# Designing a minibinder for the thioesterase THEM4

The target is acyl-coenzyme A thioesterase THEM4 from Burkholderiales, possibly just one domain of it: MQDRLQVHCFGCGTLNERGLHIKSRWDGGEFVCIWQPGPEHIGFPGYVYGGTIASVVDCHAIWASVSMHCRETAHDLNSGPPPFAVVTGSLRVNYLKPALVAQALELRARIVEHGERKSIVACSVRQGSVECATAEVITVRVKALG

The starting design is a 72-residue minibinder: QQYLLIHSPAMVELLRARGLDAVADELDDLGRKYGPGRNSRRYFADVNERMARLSPEQRRRAREAANDFFNQ

Co-folded model of the target and the binder:
């Protein structure tokens, strides 16, 4: 989904060579991202840095909200960026188990609440059967400059 | 939540175009009950209750329609 825009976002931007380049899609009631960490994302040897997990969660949750606002306003992402932005109002991450750098992260987000401006997004971060983290993200739609 | 059935004219139109009038009617009624754009926790709980009264086939097709709507 995110590859429809050419931006420099650290989380998903196709123009940011040092970015995470996450890609997400809807699968049932869940917004899914599969993301493979690299050596630059290590905290302790062999494990993913907690701030990297928060960054992937943040961007993934923002895009869950963006996709809903785009469809509600009939904005086609293939035509360019929407006339609005979605920003993080709150990001809460609960770290449950260490995440191994050698394995992909599977993020599954669900919309808990979705209003005209504010949404609440719940997200799980897993590696196989291991739940590495859970999160709750408050997103806010704002007017874009332009 | 199991269903991404938000109240919007475009989603209702898609559901009717796919012959899912029973689901579209439920969304229209939810829009009247909660107000437009009010997809609260209570709204989504009510969606789940209403969908539980439909056939398994209608529920499956509604999930597919919602996925197509958001994945465009």
């Amino acid at each position: 989904m995110q590859d429809r825009l050419q931006v420099h976002c650290f989380g998903c931007g196709t123009l940011n060579e040092r970015g995470l380049h996450i890609k997400s899609r809807w699968d049932g009631g869940e917004f899914v991202c599969i993301w493979q960490p690299g050596p630059e994302h290590i905290g302790f040897p062999g494990y993913v840095y907690g701030g990297t997990i928060a960054s992937v969660v943040d961007c993934h949750a923002i895009w869950a909200s963006v996709s809903m606002h785009c469809r509600e306003t009939a904005h086609d992402l293939n035509s360019g960026p929407p006339p609005f932005a979605v920003v993080t109002g709150s990001l809460r991450v609960n770290y449950l188990k260490p995440a191994l750098v050698a394995q992909a992260l599977e993020l599954r987000a669900r919309i808990v609440e979705h209003g005209e401006r504010k949404s609440i997004v719940a997200c799980s971060v897993r590696q196989g059967s291991v739940e590495c983290a859970t999160a709750e993200v408050i997103t806010v739609r704002v007017k874009a400059l332009g | 939540q199991q269903y991404l059935l938000i109240h919007s004219p475009a989603m209702v139109e898609l559901l009717r175009a796919r012959g899912l009038d029973a689901v579209a009617d439920e969304l229209d009624d939810l829009g009247r009950k909660y107000g437009p754009g009010r997809n609260s926790r209570r709204y989504f709980a009510d969606v789940n209750e209403r969908m539980a009264r439909l056939s398994p086939e209608q529920r499956r097709r509604a999930r597919e329609a919602a996925n197509d709507f958001f994945n465009q």

The site spans a strand carrying the target's Arg25, Trp26 and Asp27, the adjoining loop at Gly28 and Gly29, and another strand from Arg110 to His114. Helices contribute Arg4, Met68, Arg71 and Glu72.

Every structure and binding outcome here is computed, not measured. Each candidate is made from the best design so far and compared with it.

## Q1D/R41W

The binder's Gln1 has no steady target contact, while Arg41, in its third helix, rests against the target's Val112. Predicted affinity for this variant is far lower. No reliable bound arrangement emerges. A rigid indole may fit poorly where flexible arginine lay, though the pair leaves the cause open.

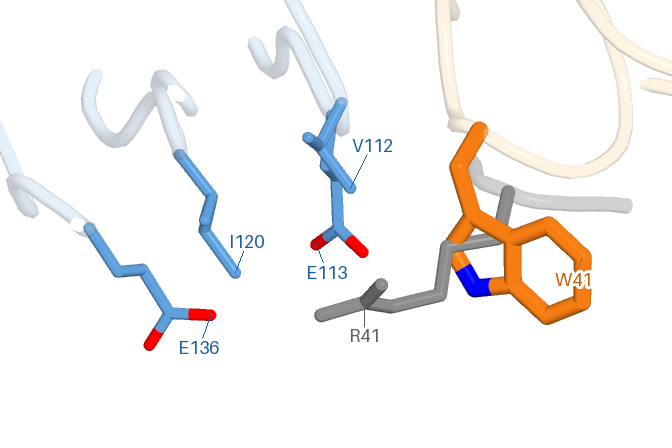
R41W near the target's Val112 and Glu113, with the old side chain gray, the new one orange and target residues blue. These views use one predicted model apiece and draw its polar contacts as dashes; only those that persist from model to model count as bonds in the text.

## F69Y/N71E

In the binder's fourth helix, Phe69 meets the target's Arg71 through packing and a backbone hydrogen bond. Binder Asn71 lies against target Trp26 and hydrogen-bonds to its backbone. This candidate is predicted to underperform the starting design badly, and it has no trustworthy pose. Glutamate cannot donate a hydrogen bond as asparagine does, but the tyrosine could also matter.

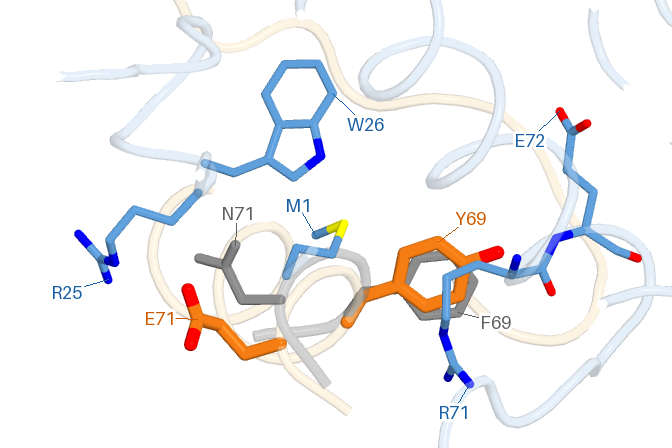
F69Y/N71E laid onto the earlier pose, near target Trp26 and Arg71.

## N71W

Here only binder Asn71, the partner of target Trp26, changes. The replacement is predicted to impair binding severely. The complex becomes uncertain, perhaps because a bulky ring cannot reach the backbone as the small amide does.

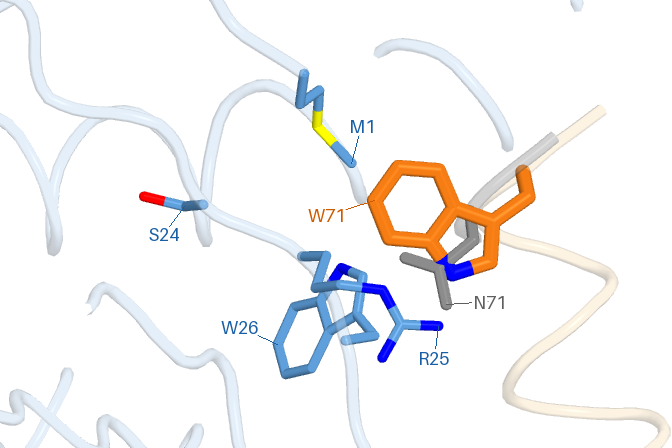
N71W laid onto the earlier pose, near target Arg25 and Trp26.

## N71I

Isoleucine puts a branched hydrocarbon in place of the same amide beside target Trp26. The prediction: a much worse binder. It finds no dependable placement, which suggests that hydrophobic surface is no substitute for the hydrogen bond.

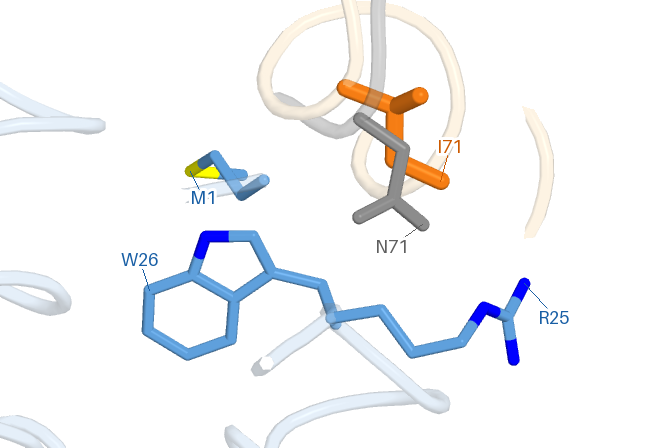
N71I laid onto the earlier pose, near target Met1, Arg25 and Trp26.

## G37N/N67Y

The binder's loop residue Gly37 grazes target His114, Gly115 and Glu116. Its Asn67, in the fourth helix, leans on target Asp27 and hydrogen-bonds to the Gly28 backbone. Computed affinity is sharply lowered, and the binding mode is unresolved. Losing either glycine's flexibility or asparagine's compact amide could be responsible.

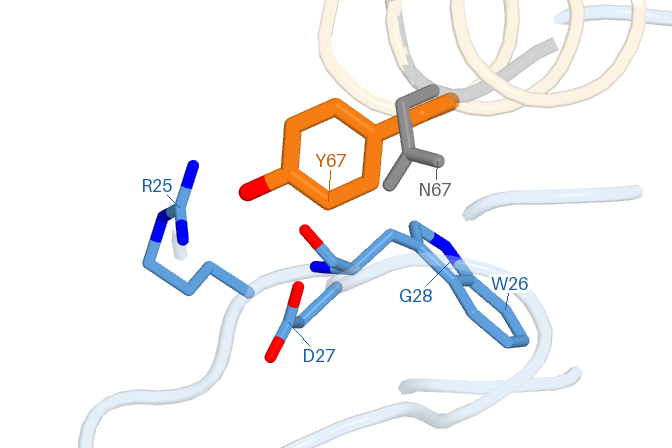
N67Y laid onto the earlier pose, near target Asp27 and Gly28.

## R41A/N71V

These replacements remove the binder side chains that meet target Val112 and Trp26. With both in place, affinity is expected to fall steeply. No convincing complex forms in the model. Valine, like isoleucine, offers no side-chain hydrogen bond, although alanine's share of the loss is unknown.

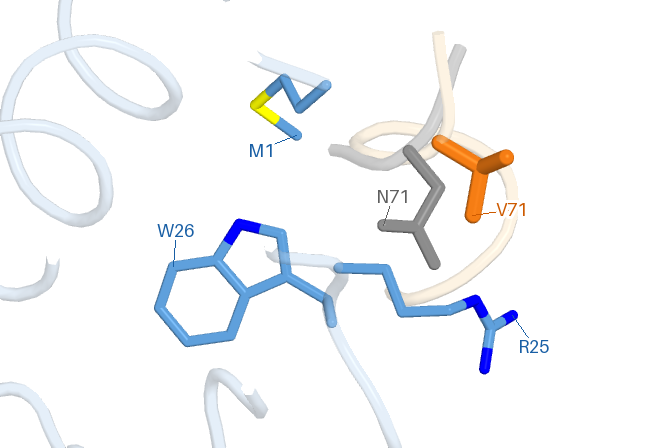
N71V laid onto the earlier pose, near target Arg25 and Trp26.

## N67Y/Q72L

Binder Asn67 contacts target Asp27 and Gly28. The terminal Gln72 lies along target Arg71 and hydrogen-bonds to it, while its backbone bonds to target Arg4. Modelled affinity is far lower, with no reliable pose. Tyr67 is shared with an earlier steep loss, making it a suspect without isolating it.

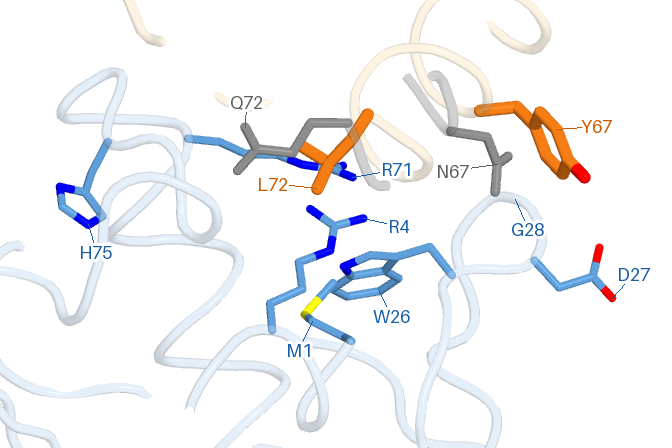
N67Y/Q72L, with target Arg4, Asp27, Gly28 and Arg71.

## Q1Y/N67K

This pair replaces the binder's unengaged Gln1 and its Asn67, which bonds to target Gly28. The candidate is predicted to fall far short of the starting design. Its placement is uncertain. Lysine might seem a natural partner for target Asp27, but the short amide's geometry may matter more than charge.

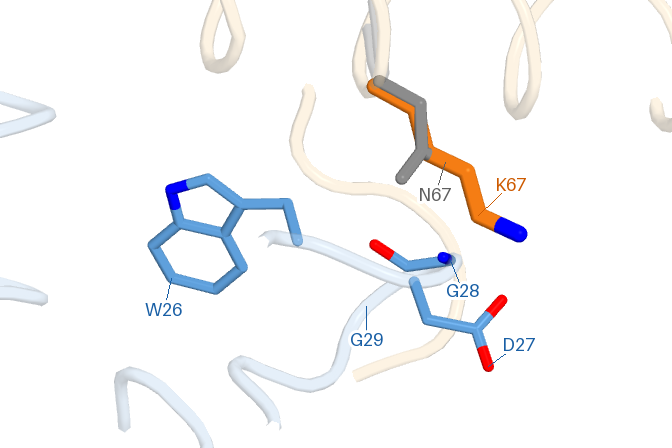
N67K laid onto the earlier pose, near target Asp27 and Gly28.

## Q1D/R41D

Aspartate replaces both the binder's free Gln1 and Arg41, the neighbor of target Val112. This is predicted to make little difference to binding, and the starting design stays.

Asp1 remains unengaged. Asp41 keeps the Val112 contact and adds a backbone hydrogen bond to it, while other contacts shift, including the loss of binder Asn39's backbone pairing with target His114. Position 41 apparently needs no positive charge, and tolerance of Asp1 here points to tryptophan as the first candidate's problem.

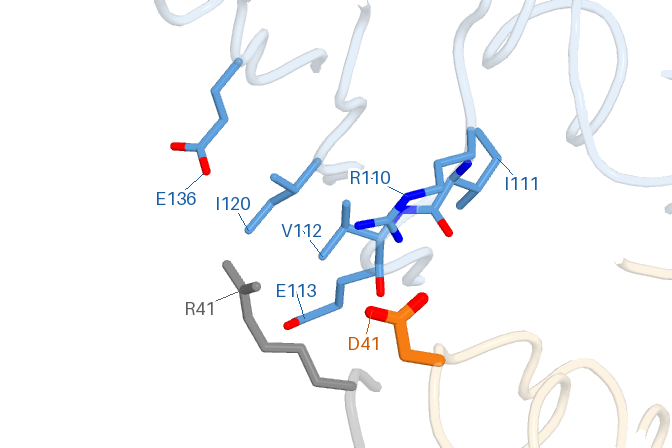
R41D beside target Ile111, Val112 and Glu113.

## Q2L

Gln2, in the binder's opening loop, only brushes target Gly29. The prediction: a better binder, and Q2L is carried forward.

Leu2 forms a backbone-to-backbone hydrogen bond with Gly29. Elsewhere, binder Phe44 gains contact with target Val112, and binder Arg63 forms a salt bridge with target Asp27. Since the new bond at position 2 uses the main chain, leucine may help by settling the loop.

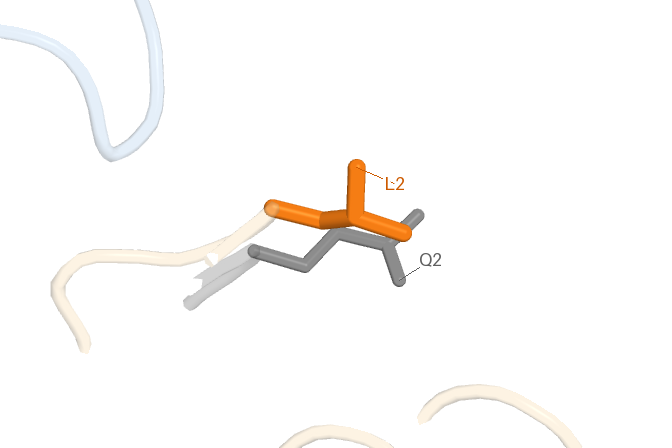
Q2L, with no target residue close enough to draw.

## S8P/N39M

Binder Ser8 sits in a loop with no lasting target contact. Asn39, in another loop, rests on target His114 and pairs with its backbone. Predicted affinity is raised, and both replacements are kept.

Met39 preserves those contacts and also reaches target Met68, a plausible match for a long, nonpolar side chain. Pro8 stays off the target but might stiffen its loop, so the credit cannot be assigned.

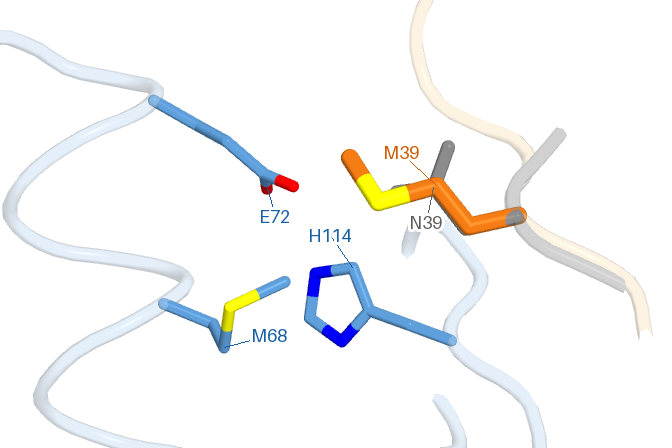
N39M with target Met68, Glu72 and His114.

## M39A/F44I

Binder Met39 spans target Met68 and His114, while Phe44, in the third helix, covers target Ile111 and Val112. With these replacements, affinity is expected to drop sharply.

Ala39 retains only the backbone bond to His114, and Ile44 touches only Val112. Binder Leu4 and Phe70 also lose contact with target Trp26 and Met68, respectively. Shrinking both side chains seems to loosen the hydrophobic interface.

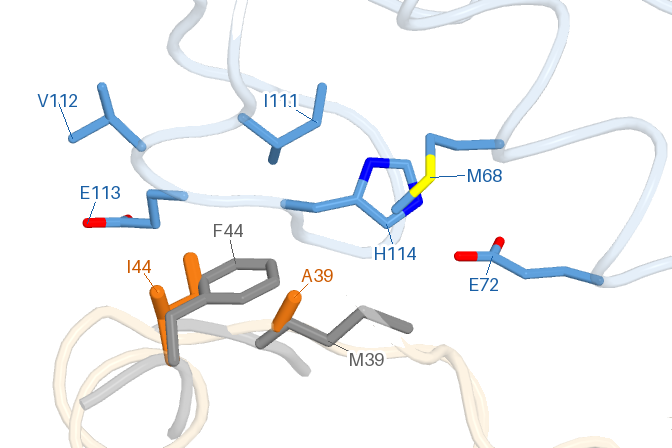
M39A/F44I with target Met68, Ile111, Val112 and His114.

## Q1N/Q72V

Binder Gln1 now skims target Gly29, Arg110 and Ile111, and Gln72 hydrogen-bonds to target Arg4 and Arg71. Predicted affinity is similar to that of the best design so far, so neither replacement is kept.

Asn1 bonds to the Ile111 backbone. Val72 keeps the backbone bond to Arg4 and trades the Arg71 hydrogen bond for packing, while binder Asn71 loses its own bond to Arg4. Gains and losses may cancel.

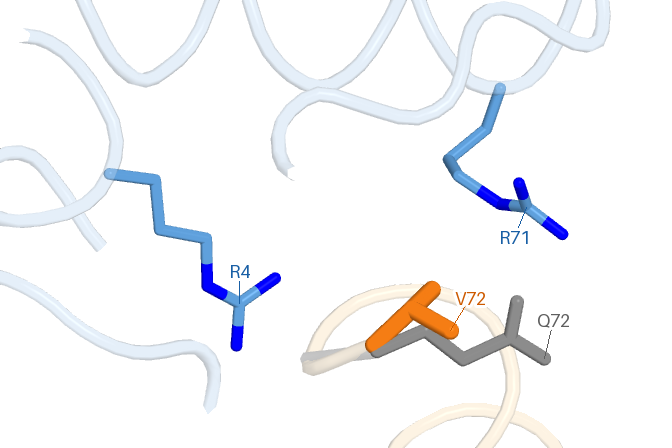
Q72V beside target Arg4 and Arg71.

## Q1R/N71L

Binder Gln1 makes only glancing contacts. Asn71 holds target Trp26 and now also bonds through its backbone to target Arg4. This candidate is predicted to trail the best design so far by a wide margin, and has no credible pose. Arg1 may contribute, but the result fits the other replacements of Asn71, even though leucine is close to it in size.

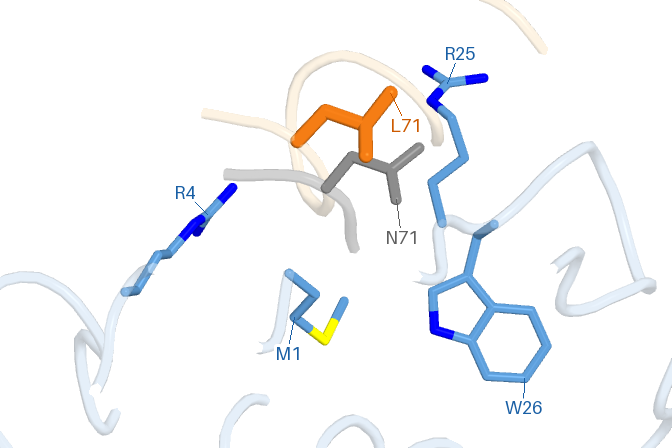
N71L laid onto the earlier pose, near target Arg4 and Trp26.

## Q1E/V47L

Binder Gln1 lightly touches the target around Arg110, and Val47, in the third helix, has no steady target contact. The pair is predicted to improve binding, and both replacements are carried forward.

Neither new residue engages the target consistently, but binder Leu2 now nestles against target Gly29 and Arg110. The contacts do not explain which replacement helps. Long-range attraction to Arg110 and better packing within the binder are both possibilities.

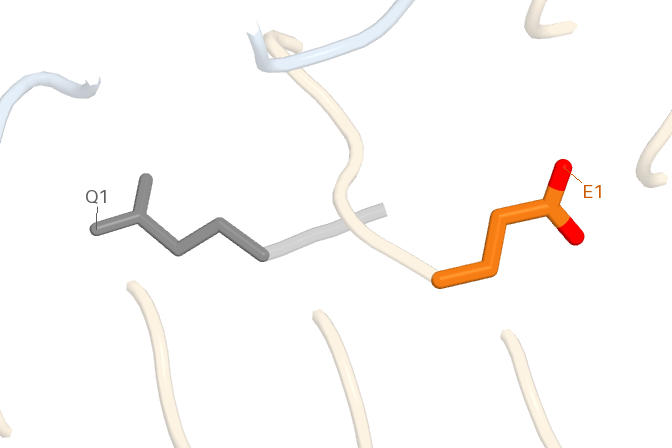
Q1E, with the old binder laid onto the new pose and no target residue close enough to draw.

## Y3W/L4Y

In the opening loop, binder Tyr3 just reaches target Gly29, and Leu4 sits against target Trp26 and Met68. The prediction: a much worse binder.

Trp3 remains marginal, while Tyr4 keeps leucine's partners and adds target Gly29 and Ile111. The contacts do not account for the loss, though the larger rings may strain the loop.

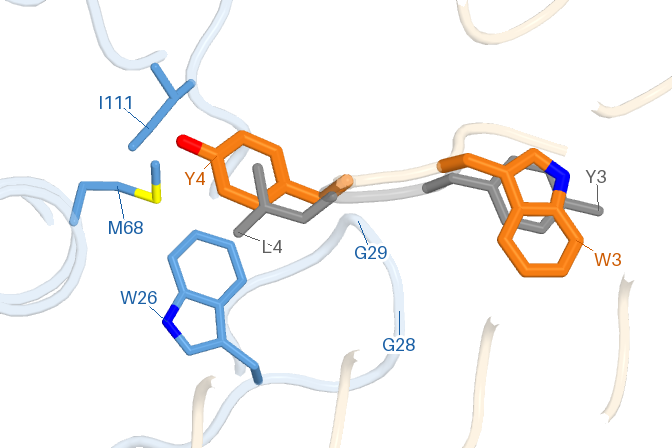
Y3W/L4Y with target Trp26, Gly29, Met68 and Ile111.

## Q72L

Binder Gln72, with its hydrogen bonds to target Arg4 and Arg71, now changes alone. Computed affinity is lowered.

Leu72 keeps the backbone bond to Arg4 but loses Arg71. Valine at least packed against that arginine, so keeping some contact with it may be what counts, although valine was tried only alongside Asn1.

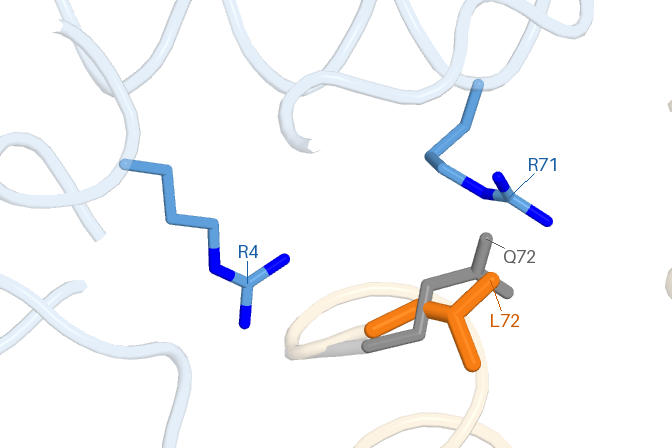
Q72L beside target Arg4 and Arg71.

## F44I

Binder Phe44, which lies across target Ile111 and Val112, is replaced on its own. Affinity is expected to decrease greatly.

Ile44 reaches only Val112. Binder Met39 also stops packing against target His114, and Arg41 against Val112. The broad ring seems to seat this whole part of the binder, and replacing it suffices for a large predicted loss even with Met39 present.

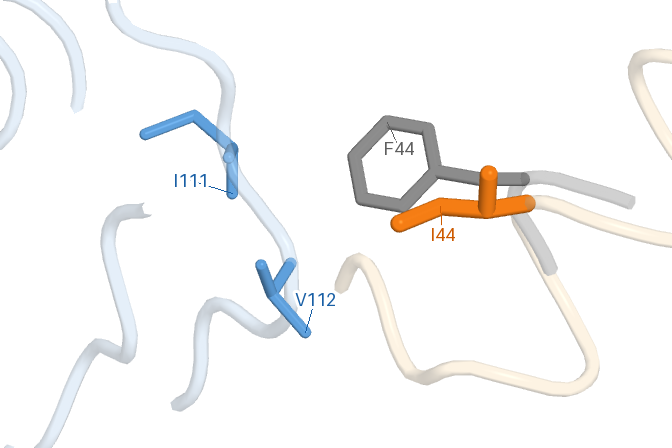
F44I beside target Ile111 and Val112.

## The final design

The best design overall carries Q1E/Q2L/S8P/N39M/V47L. It is predicted to bind far better than the start, with a confidently modelled interface.

Its sequence is: ELYLLIHPPAMVELLRARGLDAVADELDDLGRKYGPGRMSRRYFADLNERMARLSPEQRRRAREAANDFFNQ

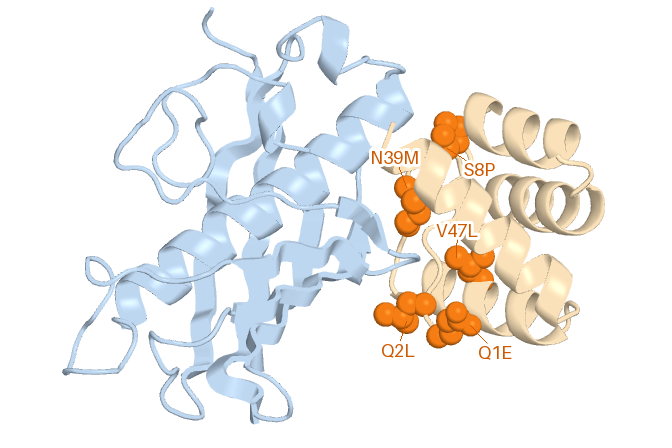
The final complex, with the target pale blue, the binder pale orange and side chains that differ from the start as orange spheres.

## What this target wants

The predictions favor small amides facing the target's backbone from Trp26 to Gly28. Binder Asn71 is the clearest case, since every candidate replacing it fares far worse. Asn67 looks similar, though it never changes alone. Nearby, binder Arg63 pairs with target Asp27, and Gln72 bonds to target Arg4 and Arg71.

They also favor well-fitted nonpolar side chains: binder Phe44 over target Ile111 and Val112, Met39 across Met68 and His114, and Leu2 by Gly29 and Arg110. Binder Leu4 and Phe70 cover target Trp26 and Met68, and Phe69 meets target Arg71. Binder Arg41 ends up in a salt bridge with target Glu113, although aspartate appears tolerable in an earlier design.

The changes to avoid are replacing either asparagine, swapping Phe44 for isoleucine or Gln72 for leucine, enlarging positions 3 and 4 together, and probably tryptophan at 41. Touching more of this target does not by itself raise predicted affinity.